User: The target is a bacterial DUF4258 domain-containing protein.

Target sequence: MQIRFTRHAVQKSAVLKRHGISISRRRIIRAVEQPDLVDYTRLPLLIAQTNLDERRVLRVVYRIEKDAMVIITFYPGRKSQYEKEN

Starting nanobody, numbered sequentially: QVQLVETGGGLVQPGGSLRLSCTASGFSVGRFPMNWVRQAPGKGLEWLSGIGPVMDPAYYADSVKGRFTISRDNAKNTLYLQMNSLQPDDTAVYFCAKAPARVPPNRPGEIQIDYWGQGTQVTVSS

Here is the predicted structure of the unmutated complex.
């Protein structure tokens, strides 16, 4: 399945980097290819979640278009906020 | 009042085909991961197939890949399992199962189910 980034997702990387948060394109791609969890509460958008570090998870918001995953945005989140939602 | 009702089971000869149906009420089958699970006599539960809510991505256990096809009709709120090339060791009670909205990807041993149907018997025998 092909993975594409929206302009917003590309710009989000630069914005976060300026605030000291560096999340590589490869890490975002890995999150949607090999998630620890998928959150379906925001259909038609999906949220892939993986571990980011000791206190945080990476959440990647995407949609599926035919044969592509289109990355819309991503953000770090606190594990305490999302790990209690089984 | 979530309810899942399976139909379409029965007796079939080896090599035959059956299509199972699962009609849901109390939720939309298109908004949650849905699964088929079976239990052979005296055995534990075996996950067979799952289907996701968006663009209907489907997953299969190796034991049924190529023979079974999961599908969904959102307008009828119904999940299907088409079973081809049935063999005697496919004899089991087949369950329709709903997952919660936040789940690990479908992998053997990692399937989370919050609601089950009553099951339908499939018997493959000459």
């Amino acid at each position: 399945m092909q993975i594409r980034f929206t302009r917003h997702a590309v710009q989000k990387s630069a914005v976060l980097k300026r605030h000291g948060i560096s999340i590589s394109r490869r890490r975002i791609i890995r999150a949607v290819e090999q998630p620890d969890l998928v959150d379906y509460t925001r259909l038609p958008l999906l949220i892939a979640q993986t571990n980011l570090d000791e206190r945080r998870v990476l959440r990647v918001v995407y949609r599926i278009e035919k044969d592509a995953m289109v990355i819309i945005t991503f953000y770090p989140g606190r594990k305490s906020q999302y790990e209690k939602e089984n | 009042q979530v309810q899942l009702v399976e139909t379409g089971g029965g007796l079939v000869q080896p090599g035959g085909s059956l299509r199972l149906s699962c009609t849901a009420s109390g939720f939309s089958v298109g908004r949650f991961p849905m699964n088929w699970v079976r239990q052979a006599p005296g055995k534990g539960l075996e996950w067979l197939s799952g289907i996701g809510p968006v663009m209907d991505p489907a997953y299969y256990a190796d034991s049924v890949k190529g023979r079974f096809t999961i599908s969904r009709d959102n307008a009828k709120n119904t999940l299907y399992l088409q079973m081809n090339s049935l063999q005697p060791d496919d004899t089991a009670v087949y369950f329709c199962a709903k997952a919660p909205a936040r789940v690990p990807p479908n992998r053997p041993g990692e399937i989370q189910i919050d609601y089950w149907g009553q099951g339908t018997q499939v018997t493959v025998s000459s």

Advisor: All structures and binding effects here are predicted, not measured.

User: Would Val54→Ile in the binder's CDR2, with Pro105→Leu in CDR3, make it better?

Advisor: The starting binder has no reliable placement on the target, so its contacts are unknown. Probably not; predicted binding looks worse. The mutant's placement is also uncertain, and neither mutation can be blamed alone.

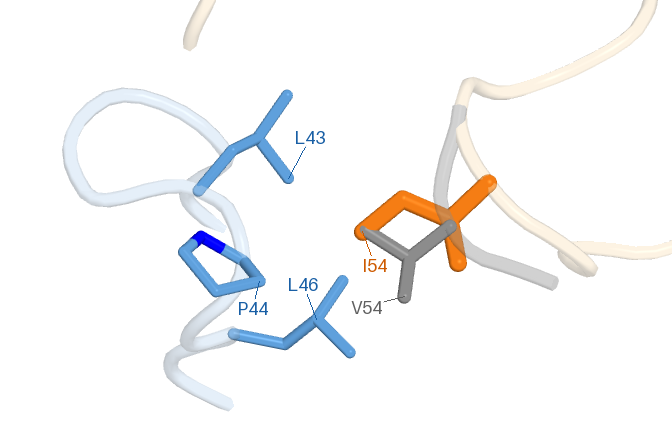
Val54→Ile near target Leu43, Pro44 and Leu46, with the old side chain gray, the new one orange and target residues blue. In every panel, a dashed line is a polar contact in that particular model; a bond that most other predictions lack is treated as absent in the text.

User: Characterise the effect of Val103→Lys, in CDR3, on binding.

Advisor: Unfavourable: predicted binding suffers. Lysine adds a charge, but there are no dependable contacts to explain the loss.

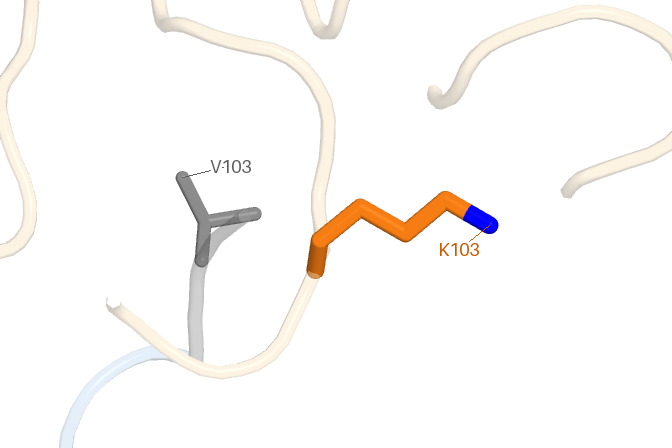
Val103→Lys, with the old binder laid onto the new pose.

User: Does Pro105→Phe bind more tightly than the incumbent, still the starting design?

Advisor: No, it is predicted to bind less tightly. Both mutants lacking this proline fare worse, so its ring may help shape CDR3, though the pose remains unsettled.

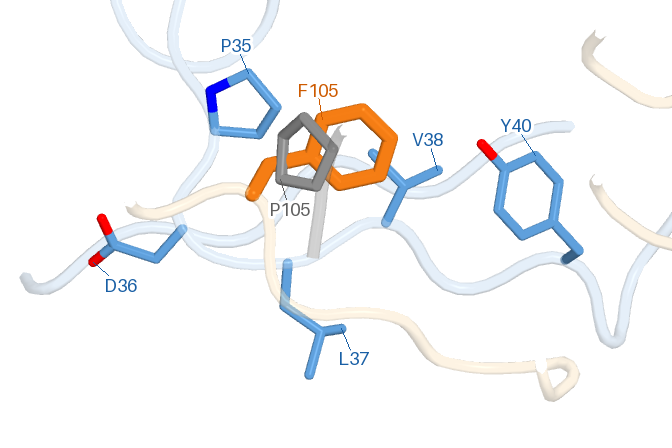
Pro105→Phe near target Pro35, Asp36, Leu37, Val38 and Tyr40.

User: Gain, loss or no change from Gly30→Leu in CDR1 plus Pro53→Tyr in CDR2?

Advisor: A predicted loss. Both add bulk and alter backbone freedom, but with no trustworthy pose the cause stays open.

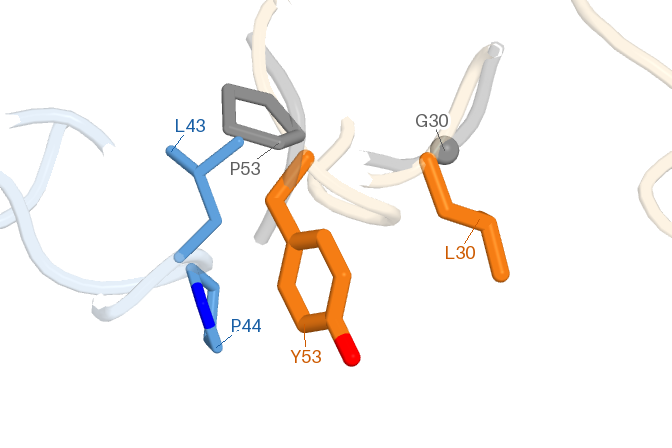
Pro53→Tyr and Gly30→Leu near target Leu43 and Pro44, with the old binder overlaid.

User: Say whether Gly52→Leu, in CDR2, hurts or helps binding.

Advisor: It helps greatly in the prediction, and this mutant becomes the incumbent. Leu52 only grazes target Tyr40, so the benefit may come from steadying the loop by replacing a flexible glycine.

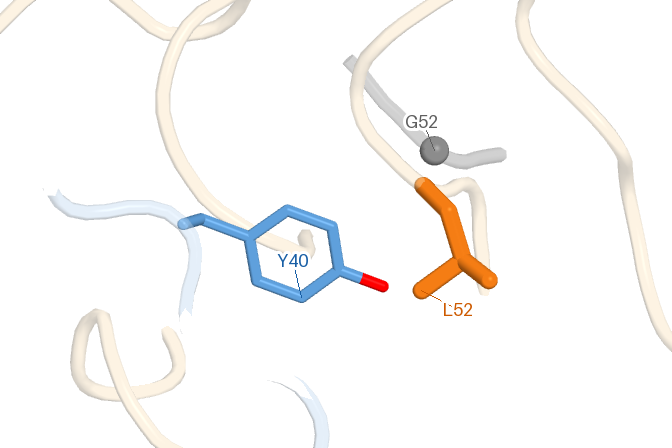
Gly52→Leu beside target Tyr40.

User: Evaluate Leu52→Ala with Pro104→Tyr, in CDR3, against the incumbent.

Advisor: Leu52 grazes target Tyr40, while Pro104 brushes target Asp36 and Leu37. The mutant is predicted to far outperform the incumbent, and both mutations carry forward.

Ala52 still only skims Tyr40, but Tyr104 packs against target Leu37. Binder Val54 gains target Leu46, and binder Pro105 shifts from target Pro35 to Leu37 and Val38. Better hydrophobic packing is a plausible reason, though neither mutation can take sole credit.

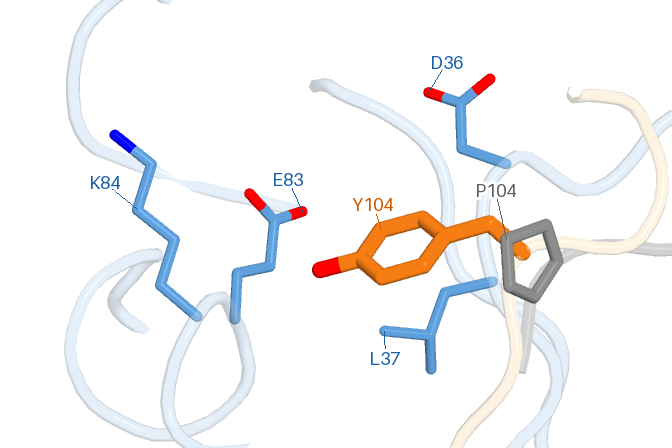
Pro104→Tyr near target Asp36, Leu37, Glu83 and Lys84.

User: Would Gly109→Pro, in CDR3, make the binder better?

Advisor: Gly109 has no lasting contact with the target. Probably, yes: predicted binding improves, giving a new incumbent. Pro109 makes no steady contact either, and binder Asn106 loses its hydrogen bond to the backbone of target Pro35. The contacts don't explain the gain; proline may stiffen the loop in a useful shape.

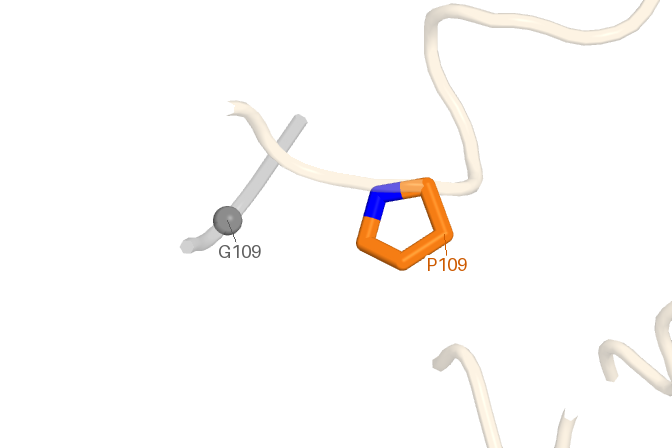
Gly109→Pro, with the old binder laid onto the new pose.

User: Characterise the effect of Pro53→Met on binding.

Advisor: Pro53 rests against target Tyr40 and Leu43. The effect is strongly unfavourable: predicted binding suffers badly, so proline stays. Met53 keeps only Leu43, while binder Arg102 loses target Tyr82 and binder Pro105 loses target Val38. The long, flexible chain may fit poorly here, unsettling CDR3's contacts too.

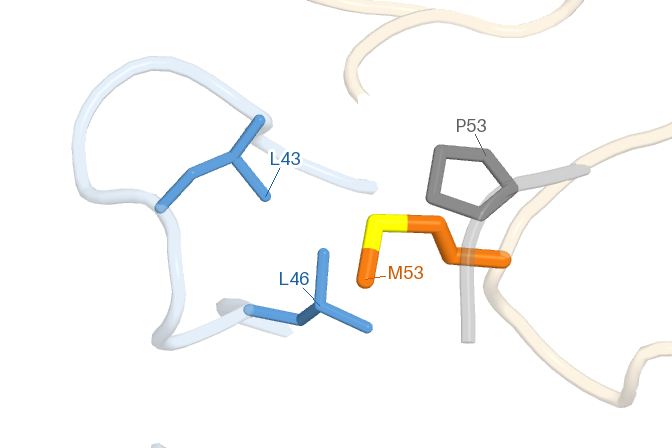
Pro53→Met near target Leu43 and Leu46, with the old binder overlaid.

User: Does the CDR3 mutant Ala101→Ile bind more tightly than the incumbent?

Advisor: Ala101 forms a backbone-to-backbone hydrogen bond with target Tyr40. No, the mutant is expected to bind about as tightly, and alanine stays. Ile101 keeps the bond and adds packing against target Tyr40 and Thr41, which apparently brings little net benefit.

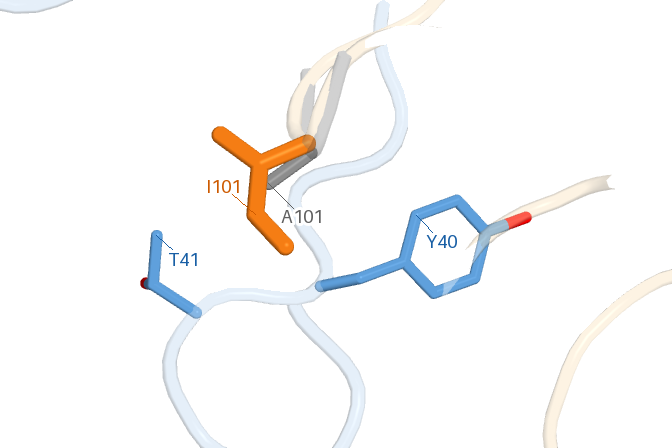
Ala101→Ile beside target Tyr40 and Thr41.

User: Gain, loss or no change from Pro53→Val, at the proline touching target Tyr40 and Leu43?

Advisor: A large predicted loss. Val53 keeps both contacts and binder Val103 gains Tyr40, but binder Val54 loses target Leu46. Since methionine also fares badly, hydrophobicity seems insufficient; proline's constrained backbone probably positions CDR2.

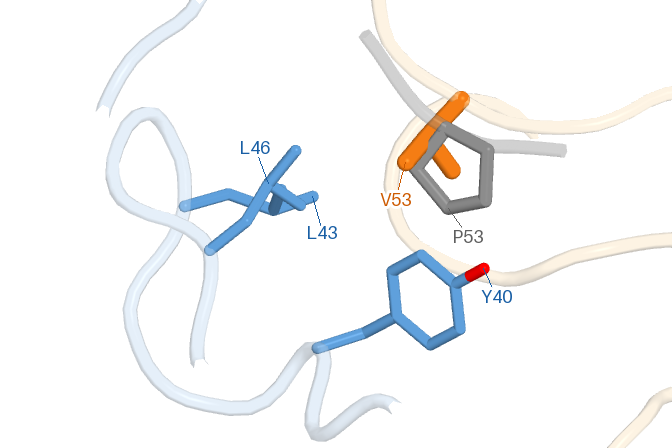
Pro53→Val near target Tyr40, Leu43 and Leu46.

User: Say whether Asn106→Arg, in CDR3, hurts or helps.

Advisor: Asn106 now only brushes target Pro35. The mutation does neither in the prediction, so it is not kept. Arg106 touches Pro35 just as lightly, suggesting a peripheral position with no partner for the charge.

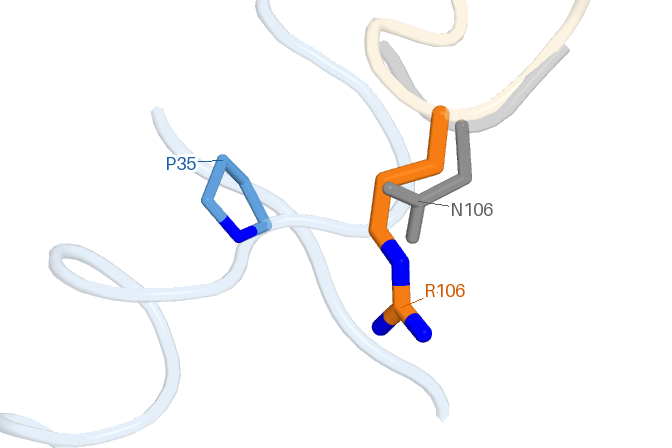
Asn106→Arg beside target Pro35.

User: Evaluate Pro33→Val, in CDR1, against the incumbent.

Advisor: Pro33 lies against target Tyr40. The mutant probably matches the incumbent, which stays. Val33 preserves that contact, and binder Val103 also reaches Tyr40. A compact nonpolar side chain may be enough here.

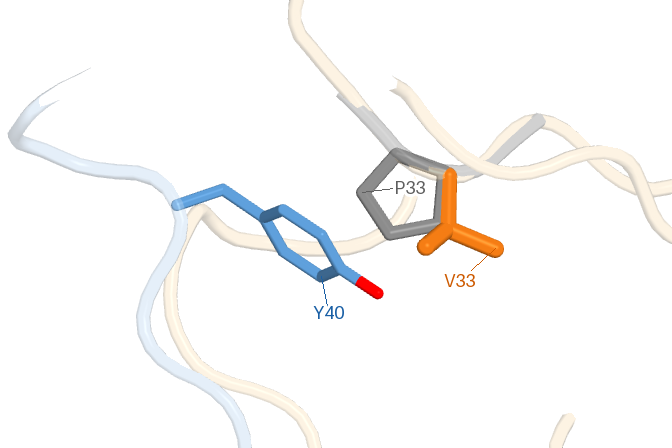
Pro33→Val beside target Tyr40.

User: Would Tyr104→Arg with Ile111→Val, both in CDR3, make the binder better?

Advisor: Tyr104 packs against target Leu37 and Glu83; Ile111 has no consistent target contact. Probably not; predicted binding looks unchanged, and neither is kept. Arg104 retains Leu37 but loses its packing with Glu83, Val111 remains unengaged, and binder Arg102 loses target Tyr82. Arginine's long stem may stand in for the ring, though the pairing obscures each mutation's effect.

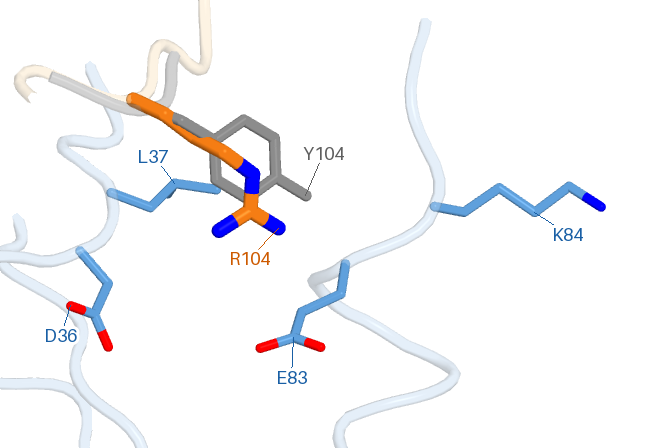
Tyr104→Arg near target Asp36, Leu37, Glu83 and Lys84.

User: Characterise the effect of Ala101→Ser, where the binder's backbone bonds to target Tyr40.

Advisor: Neutral: predicted binding is essentially unaltered, and alanine remains. Serine keeps the hydrogen bond, as isoleucine does, suggesting that the backbone matters more here than the side chain.

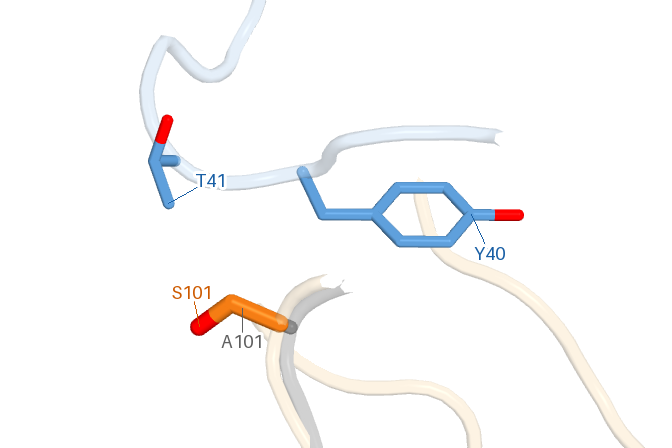
Ala101→Ser beside target Tyr40 and Thr41.

User: Does Tyr104→Asn, replacing the ring against target Leu37 and Glu83, bind more tightly than the incumbent?

Advisor: No, less tightly in the prediction. Asn104 trades both packing contacts for a hydrogen bond to the backbone of target Asp36. Binder Pro105 regains target Pro35, and binder Asn106 bonds to that residue's backbone again. These additions apparently cannot replace a large side chain covering Leu37.

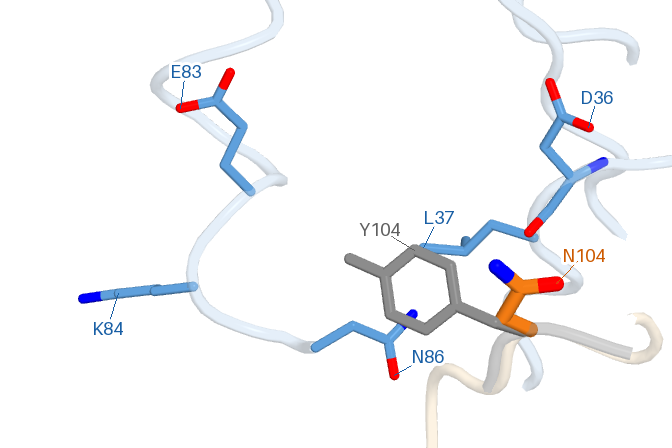
Tyr104→Asn near target Asp36, Leu37, Glu83, Lys84 and Asn86.

User: Gain, loss or no change from Arg31→Glu, in CDR1?

Advisor: Arg31 leans on target Leu43. No real change is predicted, so arginine stays. Glu31 makes the same contact despite its opposite charge, which suggests that the hydrocarbon stem does the work.

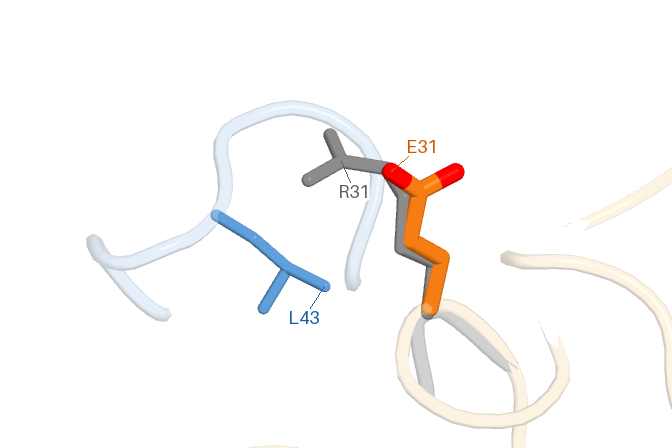
Arg31→Glu beside target Leu43.

User: Which design comes out best overall?

Advisor: The incumbent carrying Gly52→Ala, Pro104→Tyr and Gly109→Pro. It is predicted to bind far better than the start, with a confidently modelled interface.

Final sequence: QVQLVETGGGLVQPGGSLRLSCTASGFSVGRFPMNWVRQAPGKGLEWLSGIAPVMDPAYYADSVKGRFTISRDNAKNTLYLQMNSLQPDDTAVYFCAKAPARVYPNRPPEIQIDYWGQGTQVTVSS

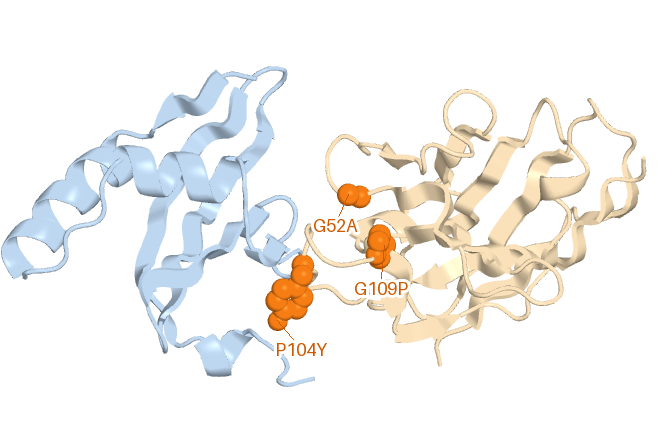
The final complex, with the target pale blue, the binder pale orange and side chains that differ from the start as orange spheres.

User: What does this target want from a binder?

Advisor: The predictions favour a CDR3 lying along a target strand, with backbone hydrogen bonds from binder Ala101 to target Tyr40 and from binder Val103 to target Val38. Binder Arg102 forms a salt bridge with target Asp39 and packs against Leu37 and Tyr82, although it sits near the target's like-charged Arg59. Binder position 104 seems to need a large side chain over target Leu37, with binder Pro105 covering Leu37 and Val38.

In CDR2, they favour Pro53 against target Tyr40 and Leu43, followed by hydrophobic residues: Val54 on target Leu46 and Ile64, and Met55 on Ile64. They also favour replacing the glycines at binder positions 52 and 109, perhaps to steady the loops.

Binder positions 31, 33, 101 and 106 tolerate the substitutions tried without improving. The predictions argue against replacing Pro53 or putting a short polar residue at 104 and, from the uncertain starting pose only, against Lys103 or Phe105.